Interface substitutions in a minibinder against a bacterial cupin domain

A binder for this site on a bacterial cupin type-1 domain-containing protein faces a chemically mixed surface. Loops rich in alanine, glycine and proline offer little side-chain bulk to grip, while nearby strands and helices place nonpolar groups among charged and polar ones that are costly to strip of water.

Target sequence: MRGTLALAFVIAQATAFAQSPAATPAIDIPKADLEATLARAPAAGVMDQQIRVVDIGKYNVAVGVLHRAAKAKHTAISHAQVTEVYHILQGSGMLVTGGAIVDATPVAPDSETAKVLVGPSTTGPSIRNGRTRKVSPGDTIVIPPGVAHWFTSVDDDMNYLVVRVDADHVLPAGYVNPALKK

Starting binder, 72 residues: SEKEEELEELEKQLELLIEQLQKNPDKNDPESQQIRDNIIIVMKEIAKVNGGDPASEKQKKLKIAAIPLLLS

Structure prediction before any mutation:
Amino acid sequence: MRGTLALAFVIAQATAFAQSPAATPAIDIPKADLEATLARAPAAGVMDQQIRVVDIGKYNVAVGVLHRAAKAKHTAISHAQVTEVYHILQGSGMLVTGGAIVDATPVAPDSETAKVLVGPSTTGPSIRNGRTRKVSPGDTIVIPPGVAHWFTSVDDDMNYLVVRVDADHVLPAGYVNPALKK
Amino acid sequence: SEKEEELEELEKQLELLIEQLQKNPDKNDPESQQIRDNIIIVMKEIAKVNGGDPASEKQKKLKIAAIPLLLS
Repeated sequence: MRGTLALAFVIAQATAFAQSPAATPAIDIPKADLEATLARAPAAGVMDQQIRVVDIGKYNVAVGVLHRAAKAKHTAISHAQVTEVYHILQGSGMLVTGGAIVDATPVAPDSETAKVLVGPSTTGPSIRNGRTRKVSPGDTIVIPPGVAHWFTSVDDDMNYLVVRVDADHVLPAGYVNPALKK
Repeated sequence: SEKEEELEELEKQLELLIEQLQKNPDKNDPESQQIRDNIIIVMKEIAKVNGGDPASEKQKKLKIAAIPLLLS
């Protein structure tokens, strides 16, 4: 006559500790979407376009593409909360990382740069006391939050994939680039 | 001179960016916003390279074309 009470207690405990880990499905970003975006890059200057921002629970993962025209003027930047991973697709150039941004000013908080691309950031014309090296197609560069970075030159038009890890959810979860909607 | 060659290159870039902005003026379009940002960067660099010298006639024409587009 005493087995019924133990079962009721176990059921109550199990419901209190339930976790809901429905796996987030894989998100495909076809190369055609990357190539179409890069093909629209302007003839001069720099283009930075976010393709997707995917909410995976504990953080966001964003994927974008960058185009740098060979003679573009490049600026230095640092992101307070976002890690960037560059993977060079085409072109070569000189990359500076670390050091201190000269004449640093905040990126406007209401700009697309801050709200959509890279979160709260600091920008300026150059870096003092950074490390300089050549980057080439196939190279991958991981740039942690707070690390300044600056292309001082590019030899030819440069295209690279950028993955952004957004631990603090400062990027818009669920973002899809408007140019890719149909 | 090196200064004249640098200015000529920057003026060429500014002209291309203005033409692209005229073809895509919607300020809610992310690509249009990137073009606007690049125009601002190039205009600042021209001013820096001039180093206080008077703007050339081409630079004046390019500013007249760019500024209303940036304000709209």

All structures and outcomes described here are computational predictions, and none has been tested experimentally. The binder meets the target through helices 1 and 2. Each variant is made from the running best, initially the starting binder, and is compared with it. Substitutions are carried forward only where stated.

1. E9G/Q34Y replaces binder Glu9 in helix 1, which forms a salt bridge with target Lys71, and Gln34 in helix 2, which hydrogen bonds to the backbone of target Asp48. The pair is predicted to be deleterious, and the binder cannot be placed reliably. Lost polar contacts, a helix loosened by glycine or the bulk of tyrosine could each contribute.

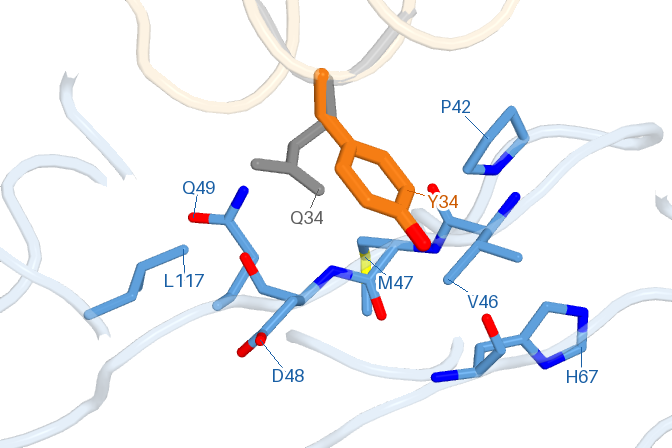
Q34Y overlaid on the earlier pose near target Met47, Asp48 and Gln49, with the old side chain gray, the new one orange and target residues blue. Only one of the repeated predictions is pictured each time, with dashes for its possible hydrogen bonds; the description keeps to bonds found in a majority of the models.

2. Q20Y/E31T changes binder Gln20 in helix 1, which rests on target Pro42, and Glu31 in helix 2, which touches target Gln49 and pairs with Arg40. The modelled interface improves greatly, and this variant becomes the running best. Tyr20 keeps the proline contact and hydrogen bonds to the Arg40 backbone, Thr31 meets target Met47, and binder Asp29 takes over the salt bridge. This comparison alone cannot apportion the gain.

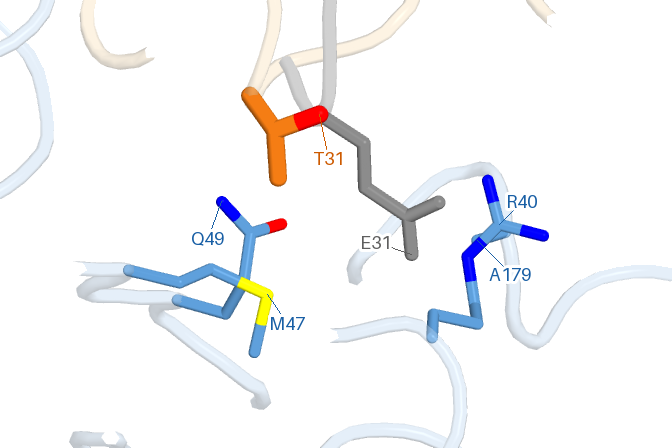
E31T with target Arg40, Met47 and Gln49.

3. Y20Q restores glutamine where the binder's tyrosine contacts target Pro42 and the Arg40 backbone. The reversion is predicted to be neutral, and Tyr20 stays. Gln20 lies against target Pro42 and Ala43 and hydrogen bonds to the backbones of Ala41 and Ala43. Because this variant differs from the start only by E31T, that substitution appears to supply most of the preceding gain.

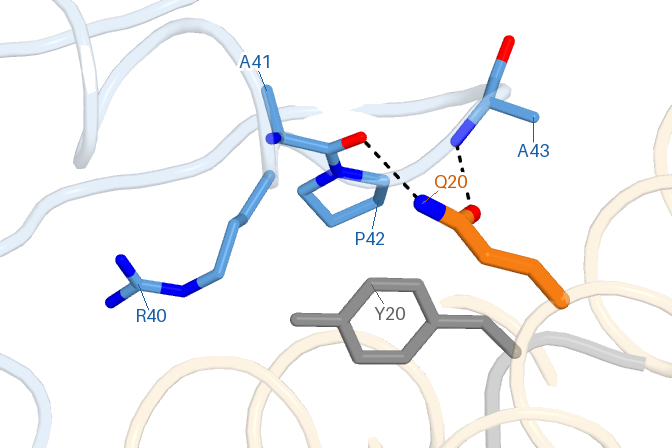
Y20Q beside target Arg40, Ala41, Pro42 and Ala43.

4. D29S removes the binder loop carboxylate that pairs with target Arg40. Predicted binding is essentially unchanged. Ser29 makes no persistent target contact, while binder Glu45 gains a salt bridge to target Lys73. The Arg40 pairing therefore seems dispensable, or readily offset.

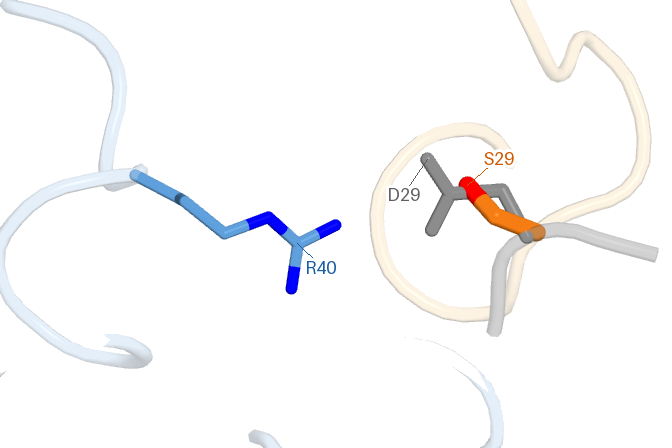
D29S with target Arg40.

5. L16F/Q34W puts aromatic rings in place of binder Leu16, which contacts target Ala43 and Ala44 from helix 1, and Gln34, the partner of the target Asp48 backbone. The variant is a far poorer predicted binder, with no dependable placement on the target. Crowding is plausible, but neither ring can be singled out.

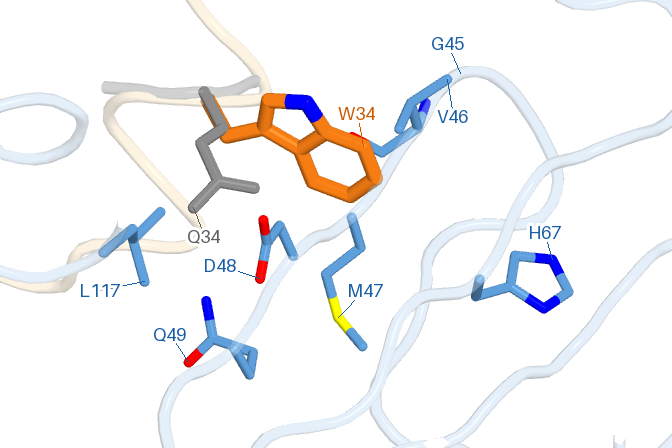
Q34W overlaid on the earlier pose near target Val46, Met47, Asp48 and Gln49.

6. Y20N installs a short amide where binder Tyr20 reaches target Pro42 and the Arg40 backbone. The modelled interface deteriorates. Asn20 retains only the proline contact. Since tyrosine and glutamine both hydrogen bond to the target backbone here, asparagine is probably too short to do the same.

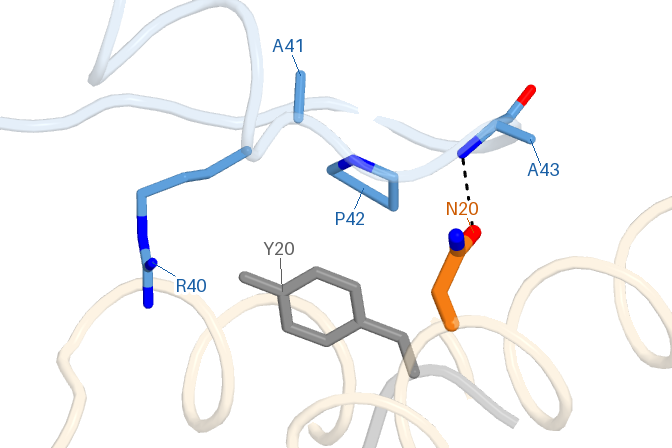
Y20N beside target Arg40, Ala41, Pro42 and Ala43.

7. E9A/Q34E trims binder Glu9, which lies against target Lys71, and converts the Gln34 amide at the target Asp48 backbone into a carboxylate. The combination is predicted to be strongly deleterious, and no reliable complex emerges. A glutamate side chain lacks the amide's hydrogen bond donor and may repel Asp48, although a contribution from E9A cannot be excluded.

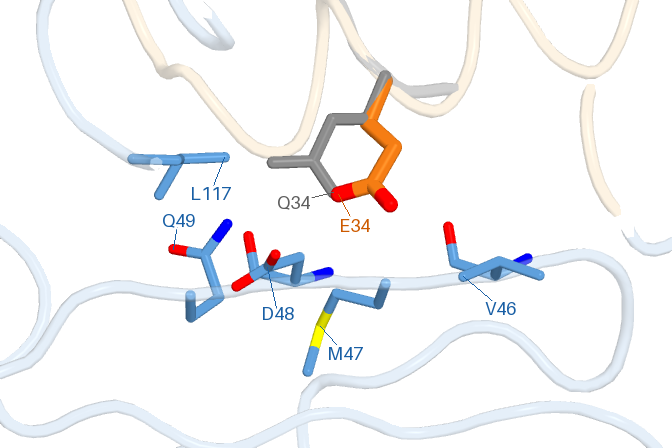
Q34E overlaid on the earlier pose near target Met47, Asp48 and Gln49.

8. T31M lengthens binder Thr31, whose contact is with target Met47. The result is a better predicted binder and becomes the running best. Met31 spans target Arg40, Met47 and Gln49, suggesting that a flexible nonpolar chain fills space that threonine leaves open, without burying a charge as the original glutamate may have done.

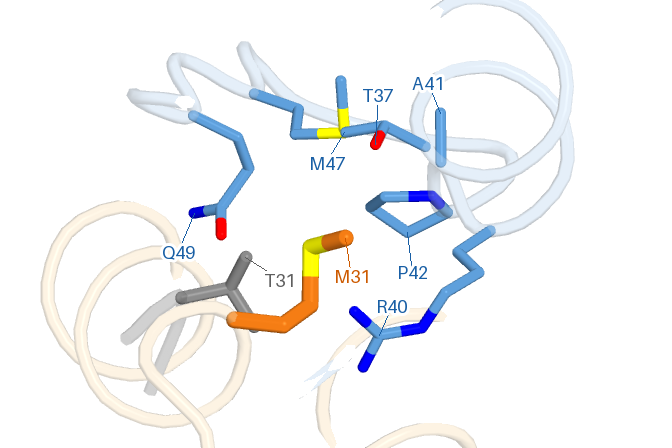
T31M among target Arg40, Met47 and Gln49.

9. Y20W/M31W enlarges binder Tyr20, at target Arg40 and Pro42, and binder Met31, at target Arg40, Met47 and Gln49. Together the substitutions are predicted to be deleterious. Trp20 keeps the backbone hydrogen bond and Trp31 additionally reaches target Thr37 and Ala41, but binder Glu9 loses its salt bridge to target Lys71 and binder Leu17 leaves Pro42. One or both rings may displace helix 1.

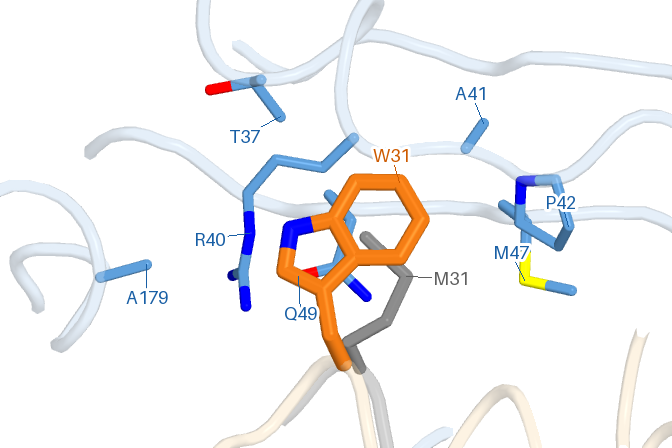
M31W among target Thr37, Arg40, Ala41, Met47 and Gln49.

10. L17W/P30R alters binder Leu17 in helix 1, which sits on target Pro42 and Ala44, and Pro30 in helix 2, which touches target Pro178. The modelled interface deteriorates sharply, leaving the binder's position uncertain. With no trustworthy contacts to inspect, the effects of added bulk and added charge cannot be separated.

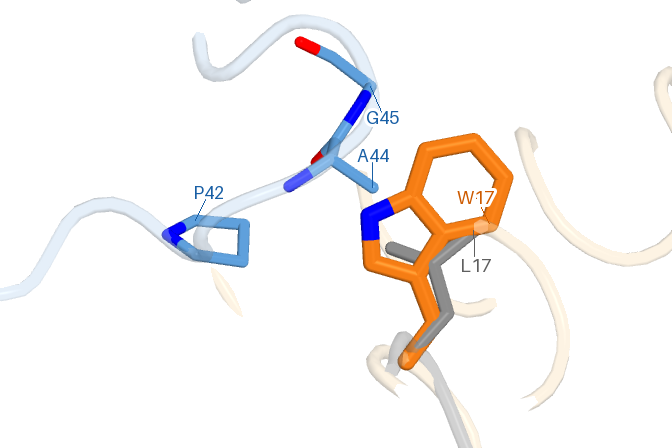
L17W overlaid on the earlier pose near target Pro42, Ala44 and Gly45.

11. E45Q neutralizes binder Glu45, a helix 2 residue salt-bridged to target Lys73. This variant is a poorer predicted binder. Gln45 still touches the lysine, but that salt bridge is lost, as is the one from binder Glu9 to target Lys71. Because the two side chains are similar in size, charge is the likely cause.

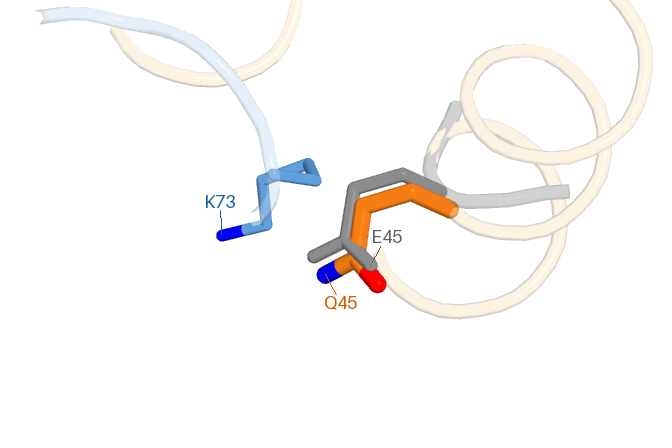
E45Q with target Lys73.

12. L17F places a phenyl ring where binder Leu17 meets target Pro42 and Ala44. The substitution is predicted to be deleterious. Phe17 adds contacts with target Gly45 and Met47, yet binder Asn38 loses touch with Gly45, the binder's Glu9 salt bridge breaks, and its Tyr20 hydrogen bond moves from the backbone of target Arg40 to the side chain. The ring seems to fit at its neighbors' expense.

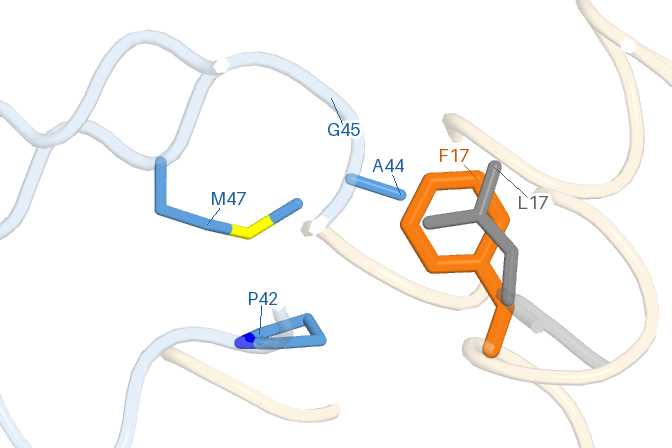
L17F beside target Pro42, Ala44, Gly45 and Met47.

13. P30I exchanges binder Pro30, in contact with target Pro178, for a branched aliphatic residue. The predicted effect is neutral. Ile30 reaches target Glu112, Val116 and Leu117, while binder Asp29 loses its salt bridge to target Arg40. The new packing apparently brings no net advantage.

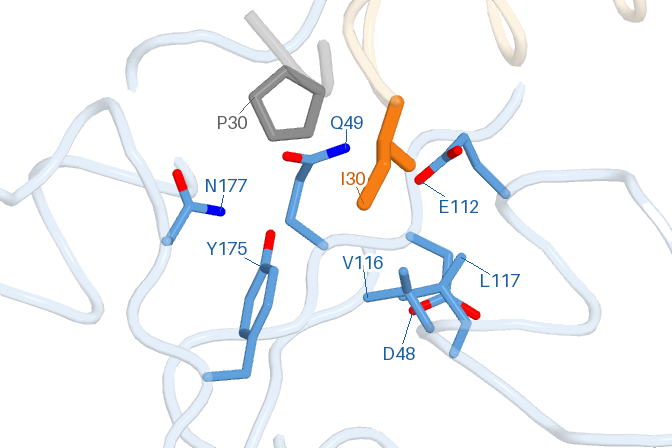
P30I near target Glu112, Val116 and Leu117.

14. M31Q introduces an amide of similar length where binder Met31 covers target Arg40, Met47 and Gln49. The modelled interface deteriorates. Gln31 gains a hydrogen bond to the Arg40 backbone but loses the Gln49 contact, which suggests that nonpolar packing is worth more here than an added polar bond.

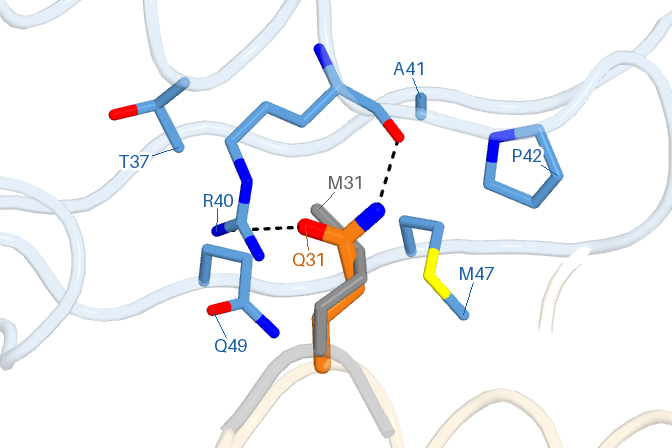
M31Q among target Arg40, Met47 and Gln49.

15. P30L substitutes leucine for binder Pro30, which rests against target Pro178. The change is predicted to be beneficial and is carried forward. Leu30 contacts target Gln49, Glu112 and Leu117, and binder Gln33 gains a hydrogen bond to the Glu112 backbone, although the binder's Asp29 salt bridge is lost. Leucine's shape may seat this end of helix 2 better than proline or isoleucine does.

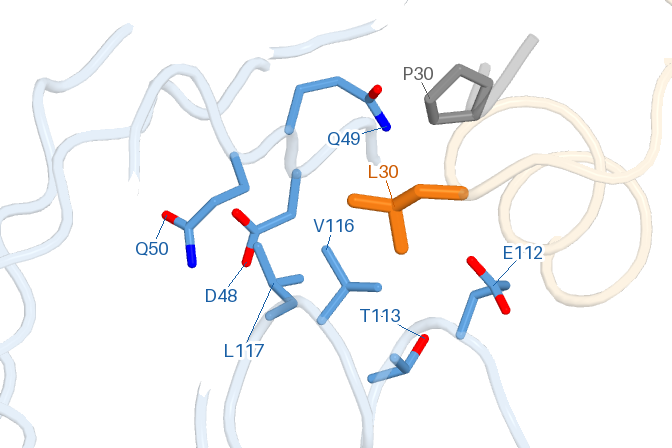
P30L near target Gln49, Glu112 and Leu117.

16. D29S/L30V changes binder Asp29, which only grazes target Glu112, and shortens binder Leu30, at target Gln49, Glu112 and Leu117. Predicted binding is comparable, so the running best stands. Val30 contacts target Glu112, Val116 and Leu117, Ser29 hydrogen bonds to Glu112, and binder Asn28 bonds to target Gln49 and Asn177. These polar contacts may compensate for the smaller side chain.

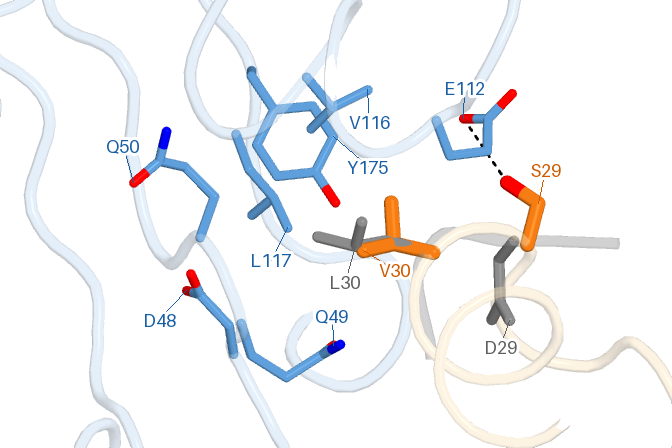
D29S/L30V near target Gln49, Glu112, Val116 and Leu117.

17. N24Q/Q33E replaces binder Asn24, a loop residue with no lasting target contact, and Gln33 in helix 2, which hydrogen bonds to the backbone of target Glu112. The modelled interface improves, and both substitutions are kept. Gln24 merely brushes target Arg40, whereas Glu33 touches target Ser111 and hydrogen bonds to the Glu112 and Thr113 backbones and the Thr113 side chain. A carboxylate suits such clustered backbone NH and hydroxyl donors, a plausible explanation, though neither substitution is tested alone.

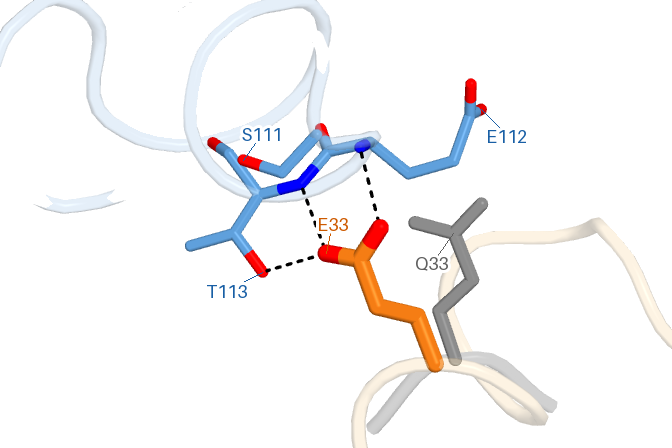
Q33E with target Ser111, Glu112 and Thr113.

Variant 17 is the best design overall. It carries Q20Y/N24Q/P30L/E31M/Q33E relative to the start and is a far better predicted binder, with a confidently modelled interface.

Final sequence: SEKEEELEELEKQLELLIEYLQKQPDKNDLMSEQIRDNIIIVMKEIAKVNGGDPASEKQKKLKIAAIPLLLS

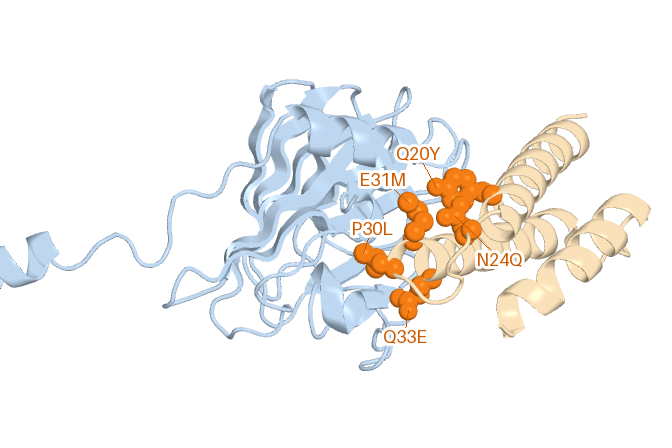
The final complex, with the target pale blue, the binder pale orange and side chains that differ from the start as orange spheres.

The predictions favor medium-sized nonpolar side chains early in binder helix 2: methionine at position 31 against target Arg40, Met47 and Gln49, and leucine at 30 against target Gln49, Glu112 and Leu117. Around them, polar binder residues engage the target backbone, with Glu33 at Glu112 and Thr113, Gln34 at Asp48 and the unvaried Asn38 at Val46. On helix 1, the favored arrangement has leucines at 16 and 17 against the target's Pro42 to Ala44 loop, and a residue at 20 long enough to hydrogen bond to the backbone, such as tyrosine or glutamine. Glutamate is preferred to glutamine at binder position 45, beside target Lys73, although the final model shows contact without a salt bridge.

The predictions disfavor phenylalanine at binder position 17, asparagine at 20, and glutamate or glutamine at 31. Every variant that replaces Gln34 or introduces tryptophan also fares worse, though each carries a second substitution. On this surface, additional contacts are not expected to strengthen binding when they disturb the polar contacts already in place.